User: The target is a MobA/VirD2-like nuclease domain-containing protein from Sphingobacteriaceae: MMGKVVKSGRSFKGCVEYCMLKKGAEVLSADGIRSDTVAHAIADFNMQRKMRPSLGHAVGHIALNWSPEDAPVLTDEIMVAVAREYLAKMKISDTQVLMVRHHDTKHPHLHIVYNRVNNEGRTIDDANQRWKNVRASKALTLKHGFHIATGKNNVNRQNLNGADKVKYQIHDQIMALLPKAKSMAELQKLLLKQGIGIQYKYRSGTDEVQGISFSKGGYQFKGSEIDRNYSFGKISLQLAKNEQMFREEGKDLLPVDKQEQKKSLADELREILGHSQQDSPPVQDEKWSTSVKIEPPTRFTSGPLGDLFAPMAQLSDDVDDEAIHGRNRRRTKKARTNKR

The starting minibinder is: MSKRERAIMRALRDLFRYYFPGPSSYESLAFAARQFLRYARLILKLLGLSPSFKRLAEKMRRRLKTMDDEELIKESKEFQKLFEEFEEEEKKER

Computed backbone of the complex, before any changes:
């Protein structure tokens, strides 16, 4: 597996159209954007870039490429999971992401488009991405046992050893499915759909679980042998963490604080602005959305939103032009001073 | 309302109009509502100058993590009422 980092671009239109309009293109993931149409994806990317209008090169584009020999093990879920690991290693997080699989070559490949303006309106640094890419690609190739095309007689050991090949397959499925499970029973159900069995090792004469093993295709491995984080204890901790996250969603649906939900967020804004008591529109509210019409996108580039963000963009992303030009290039590298 | 508060309200209204352009234009009310509330929060956080705006923005951030589709739509409808009131007030001041 090797990533190709495209130089940061200015046009989401050009990049998204290239990715989505290729014949046979499949959208595998869309985070914080609509992907039902190309126009919606472009518009949603462009909306978030307006939170940092001083960033001209807002378009991030990376292509991940695998060997044709890896194709049999690359499910959509595995490709997305590996791509998320890659983005984490590249320090690309908390932003809009589009993942599109192409089928125009023998090499399986996934295009990643991301917004360099993150979900908090801050710039994602693109410094040293070429070096980070080489490191990330190498680390993930080794971690997942992807094909290594090194030397004419250097046979990929992962492909020659049937047991090692299955071990990597189990690893990748656990990596993809563990975040989606809230209990060991649920994880077991998800893994079984992929032909992976779970076996427990008990302390002699007790019902205390000492270890976990995973099996596929007549091979069996201890969880800790697959990955140091896939021991029974560590998987159990991750499942408990997942359950806690799901319960927090459920708590807000069924809180005892029904009175707190009585006041809308709009009511709280009204109070801040000094609007204490304004009656709702008459009961003959037509279709509740009929009075609103979409405006041309140019209103957001020259309208109130653009005017409001201009001073903040200068404060956050301004390069100190008083410095000597040679040091300005190093300070431009430090433009990563935009923080959270 | 101050001049700056009016500008914030106009930006929030324009954002609302972008995501709720009319009955024939929406495909998922919940997605549109989530995006409207998410960017409304950012406008209030980044351009709101008072502690009250920052507290509201933080409350919105927390609630966005846990609101279901029905709650997202309901909250957005309440913003529609607020923007209708604001437009009526703008007409009176002309």

How does it sit?

Advisor: Binder helix 2 lies along the target's Met47, Gln48, Met51 and Glu120. Helices 3 and 4, with the start of helix 1, meet a target helix bearing Leu265, Leu269, Ile272 and Leu273. All structures and outcomes here are computed predictions, not laboratory measurements.

User: The first round changes proline 51 to arginine, in binder helix 3, where the proline has no lasting target contact. What happens?

Advisor: By the model, binding becomes more likely, making this the best design so far. Arg51 makes no lasting contact either, and as the binder shifts, its Phe31 leaves the target's Gly32 and Ile33. The contacts don't explain the gain.

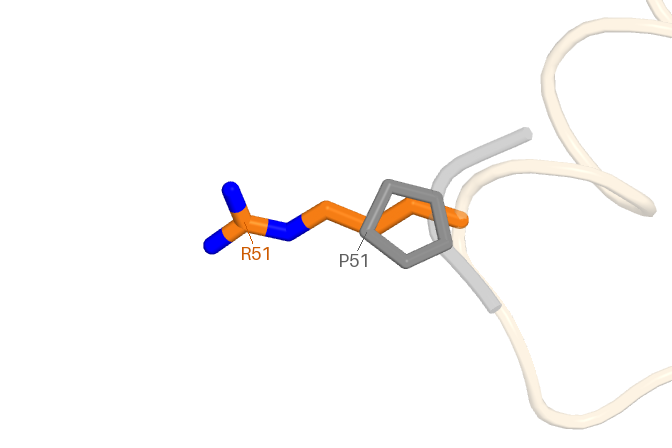
Proline 51 to arginine, with no target residue near enough to draw; close-ups show old side chains gray, new ones orange and target residues blue. Only one of the repeated predictions is pictured each time, with dashes for its possible hydrogen bonds; a bond that most other predictions lack is treated as absent in the text.

User: Next come glutamate 5 to glutamine, proline 23 to aspartate and serine 76 to valine. Glu5 rests against target Leu273; the others graze target Thr290 and Trp288, respectively.

Advisor: This version is less likely to bind, the model says, and is dropped. Gln5 keeps Leu273, while both grazing contacts vanish. No single replacement can be blamed.

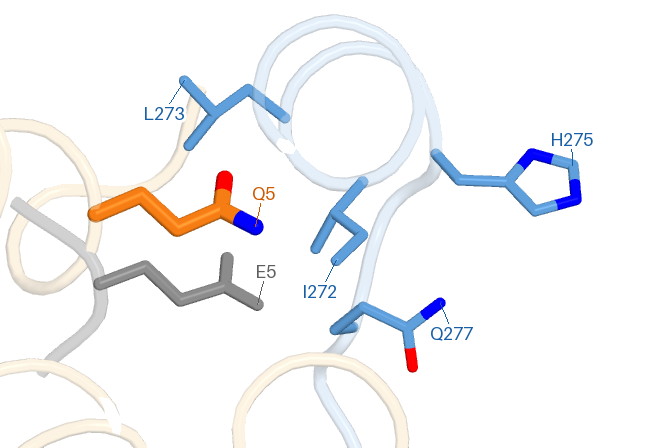
Glutamate 5 to glutamine, with target Ile272, Leu273, His275 and Gln277.

User: What about tyrosine 18 to phenylalanine? This helix 1 residue leans on target Met47.

Advisor: The predicted chance of binding holds steady, so Tyr18 stays. Phenylalanine touches target Ala43 as well as Met47, suggesting the hydroxyl is dispensable here.

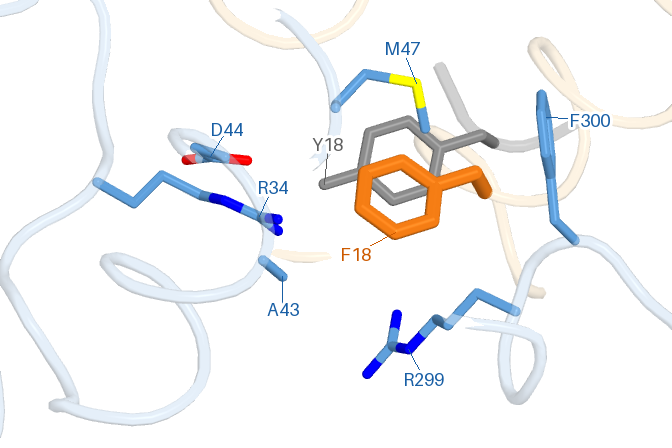
Tyrosine 18 to phenylalanine, with target Arg34, Ala43, Asp44 and Met47.

User: Now arginine 17 to asparagine, tyrosine 39 to glutamine and phenylalanine 79 to tryptophan. On the target, Arg17 touches Pro296 and Pro297; Tyr39 covers Met47, Gln48 and Met51, hydrogen-bonding to Gln48 and Gln96; Phe79 meets Leu265 and Ala266.

Advisor: The model finds this more likely to bind, and all three are kept. Asn17 loses its contacts and Gln39 only brushes the tyrosine's partners, but Trp79 also reaches target Leu269. Binder Tyr18 gains hydrogen bonds to target Arg34 and the Asp44 backbone. The larger ring at 79 may fill the hydrophobic surface better, though its effect isn't isolated.

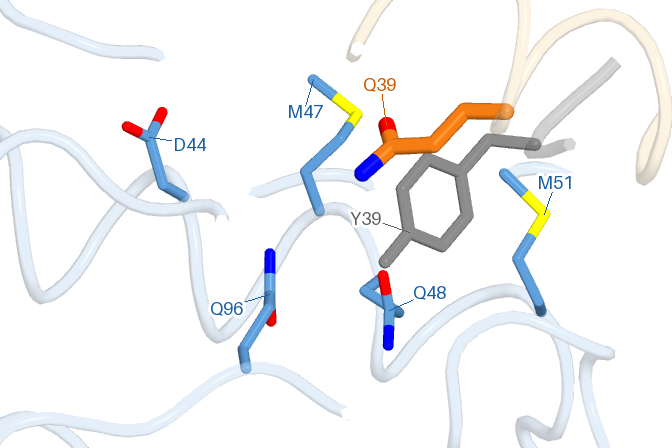
Tyrosine 39 to glutamine, with target Met47, Gln48, Met51 and Gln96.

User: In helix 2, how do phenylalanine 31 to tryptophan and lysine 45 to arginine fare? Phe31 lies over target Gly32, Ile33 and Arg34, and Lys45 sits near the similarly charged target Arg122.

Advisor: Together they make binding more likely in the prediction and join the best design so far. Trp31 covers Ile33 and Arg34. Arg45, still near Arg122, hydrogen-bonds to the target's Glu120 backbone, which its longer reach may allow. Either replacement could be responsible.

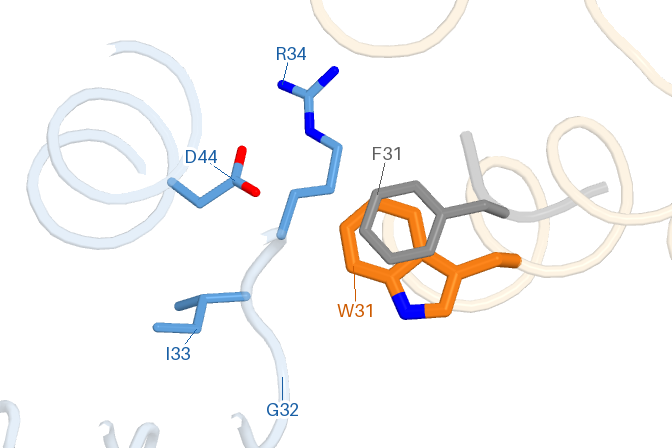
Phenylalanine 31 to tryptophan, with target Gly32, Ile33, Arg34 and Asp44.

User: And leucine 49 to glycine with methionine 60 to leucine? Leu49, in a loop, has no stable target contact; Met60 touches target Leu265.

Advisor: The model rates binding about equally likely, so neither is adopted. Gly49 also stays clear, and Leu60 retains Leu265, suggesting either greasy side chain serves at 60.

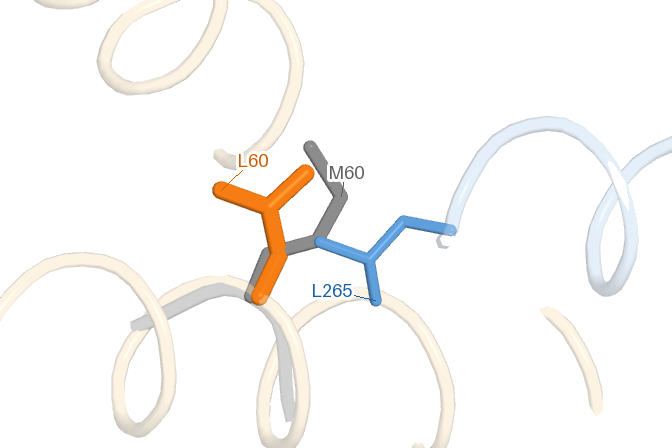
Methionine 60 to leucine beside target Leu265, with the old binder overlaid on the new pose.

User: What does glutamine do at position 5 on its own? That is glutamate 5 to glutamine, where the glutamate still touches target Leu273.

Advisor: Binding is no more or less likely by the model, and Glu5 stays. Glutamine keeps Leu273 and adds a hydrogen bond to target Ser276. The earlier setback may therefore come from position 23 or 76, although the design has since changed.

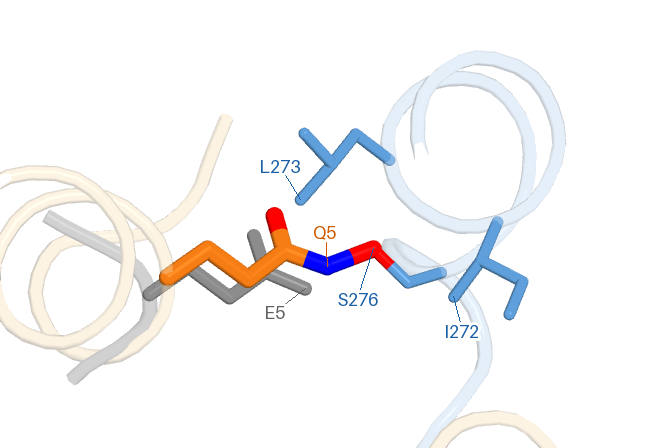
Glutamate 5 to glutamine, with target Ile272, Leu273 and Ser276.

User: Then tryptophan 31 to phenylalanine, leucine 46 to arginine and leucine 49 to glycine? Trp31 covers target Ile33 and Arg34, Leu46 touches target Met51, and Leu49 has no lasting partner.

Advisor: Predicted binding is about as likely as before, so none carries forward. Phe31 adds target Gly32, Arg46 hydrogen-bonds to Met51's backbone, and Gly49 skims target Pro282. Either aromatic ring seems workable at 31.

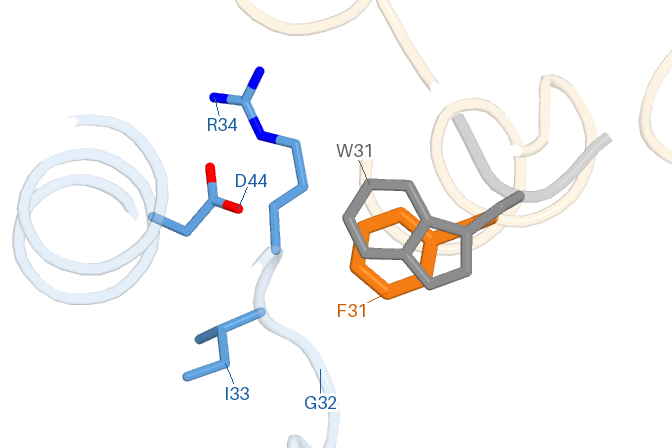
Tryptophan 31 to phenylalanine, with target Gly32, Ile33, Arg34 and Asp44.

User: Consider arginine 38 to threonine and glutamate 85 to tyrosine. Arg38 hydrogen-bonds to target Gln48 and Asn119, while Glu85 forms a salt bridge with target Arg270.

Advisor: The pair leaves the design less likely to bind, by the model, and is discarded. Thr38 touches Asn119 but makes neither hydrogen bond, probably being too short. Uncharged Tyr85 merely grazes Arg270. Either loss could matter.

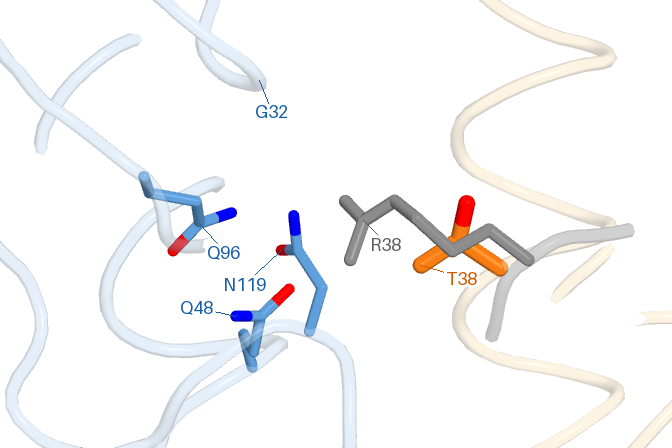
Arginine 38 to threonine, with target Gly32, Gln48, Gln96 and Asn119.

User: How about tyrosine 18 to histidine and glutamate 78 to alanine? Tyr18 touches target Ala43 and Met47, with hydrogen bonds to Arg34, Ala43 and Asp44. Glu78 rests on target Ser264, near the negative Asp267.

Advisor: Here the model sees a design more likely to bind, which becomes the best design so far. His18 keeps Ala43, Met47 and a hydrogen bond to Asp44, while Ala78 touches the target only lightly. Binder Gln39 gains a hydrogen bond to target Gln48. Relieving repulsion from Asp267 may help, but the replacements aren't tested separately.

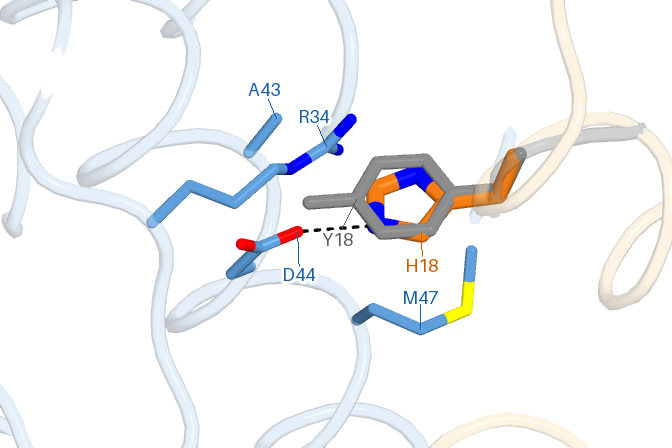
Tyrosine 18 to histidine, with target Arg34, Ala43, Asp44 and Met47 and the old binder overlaid on the new pose.

User: Next are leucine 42 to valine, leucine 46 to arginine and leucine 47 to valine. On the target, Leu42 meets Met51 and Glu120, Leu46 brushes Met51, and Leu47 touches Leu305.

Advisor: The modelled likelihood of binding stays level, and the leucines remain. Val42 keeps both partners, while Val47 loses Leu305. Arg46 hydrogen-bonds to the target backbone at Met51 and Gly121 but approaches the positive target Arg52. Gains and losses may cancel.

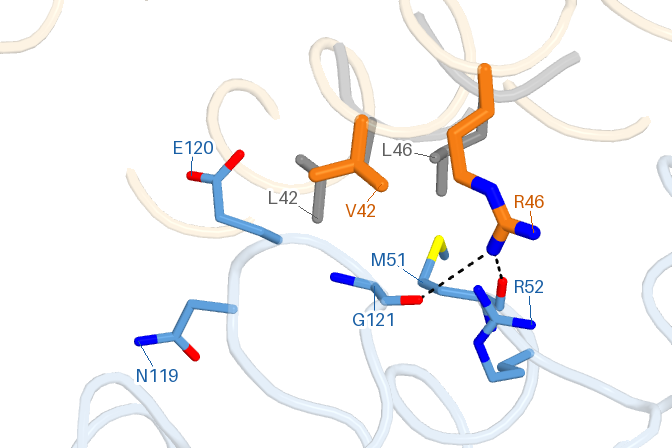
Leucine 42 to valine and leucine 46 to arginine, with target Met51, Arg52, Glu120 and Gly121.

User: And lysine 3 to alanine, where the lysine just skims target Arg299?

Advisor: It makes no real difference to the predicted chance of binding, so Lys3 stays. Alanine loses that faint contact, which probably contributes little.

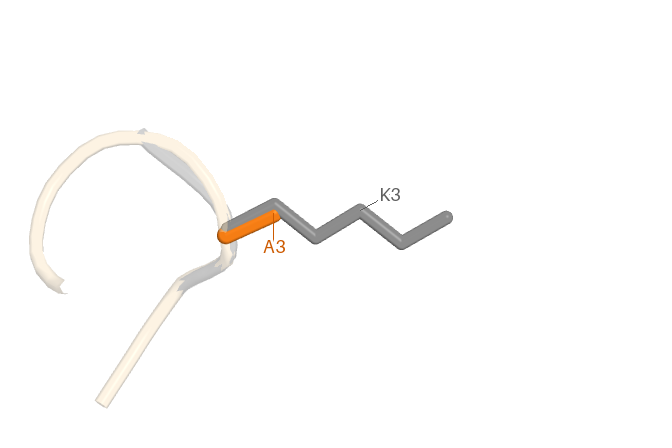
Lysine 3 to alanine, with the old binder overlaid on the new pose and no target residue near enough to draw.

User: What follows from arginine 45 to phenylalanine and glutamate 85 to isoleucine? Arg45, near target Arg122, holds target Glu120 by a salt bridge and a backbone hydrogen bond. Glu85 pairs with target Arg270.

Advisor: Binding becomes less likely in the model, and both are set aside. Phe45 has no lasting contact, and Ile85 hardly reaches Arg270. Nonpolar side chains cannot replace these charge pairs, which plausibly explains the decline.

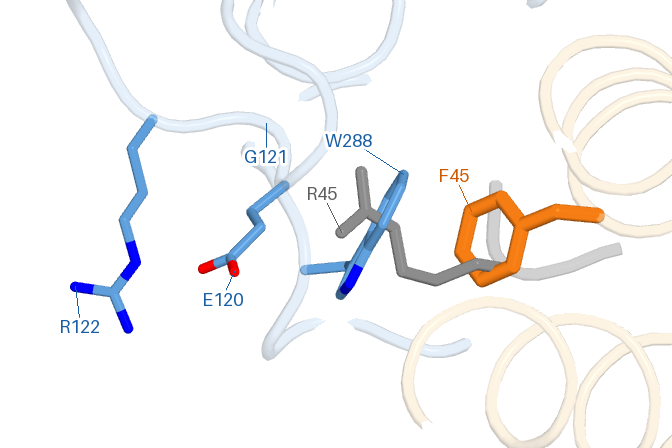
Arginine 45 to phenylalanine, with target Glu120, Gly121, Arg122 and Trp288.

User: Now arginine 4 to histidine, glutamate 75 to aspartate and leucine 82 to aspartate. Arg4 has no stable target contact. Glu75 touches target Ser264 and Leu265, hydrogen-bonding to the Leu265 and Ala266 backbone. Leu82 nestles against target Ala266, Leu269 and Arg270.

Advisor: By the model this is less likely to bind, so it isn't kept. His4 remains out of contact, and the shorter Asp75 loses the backbone bonds. Asp82 trades hydrophobic packing for a salt bridge to Arg270, close to the negative target Asp267. Either helix 4 replacement could be costly.

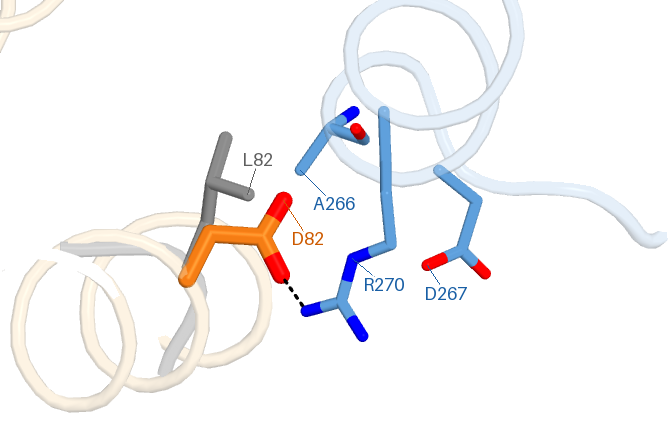
Leucine 82 to aspartate, with target Ala266, Asp267 and Arg270.

User: Which design is best overall?

Advisor: The one from round ten: MSKRERAIMRALRDLFNHYFPGPSSYESLAWAARQFLRQARLILRLLGLSRSFKRLAEKMRRRLKTMDDEELIKESKAWQKLFEEFEEEEKKER

It carries Asn17, His18, Trp31, Gln39, Arg45, Arg51, Ala78 and Trp79. The model finds it far more likely to bind than the start and is confident in its interface.

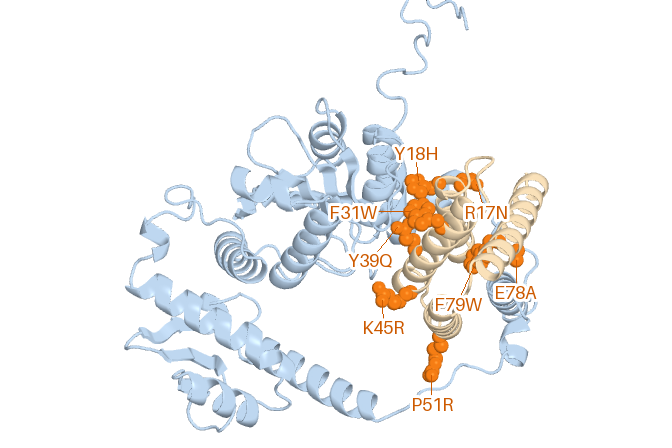
The final complex, with the target pale blue, the binder pale orange and side chains that differ from the start as orange spheres.

User: So what does this target want?

Advisor: The predictions favor hydrophobic binder residues at 53, 56, 60, 79 and 82 against the target helix from Leu265 to Leu273. Around them, binder Glu75 reaches the target backbone and Glu85 pairs with target Arg270.

On the other patch, they favor binder rings at 18, by target Met47, and 31, over target Ile33 and Arg34. A nonpolar residue at 42 covers target Met51, while binder Arg38 bonds to target Gln48 and Asn119, and Arg45 to target Glu120.

They argue against shortening binder residues 38 or 75, removing the charges at 45 or 85, and placing acids at 78 or 82, near target Asp267. These remain inferences, since those replacements come in groups and the pose shifts in every round.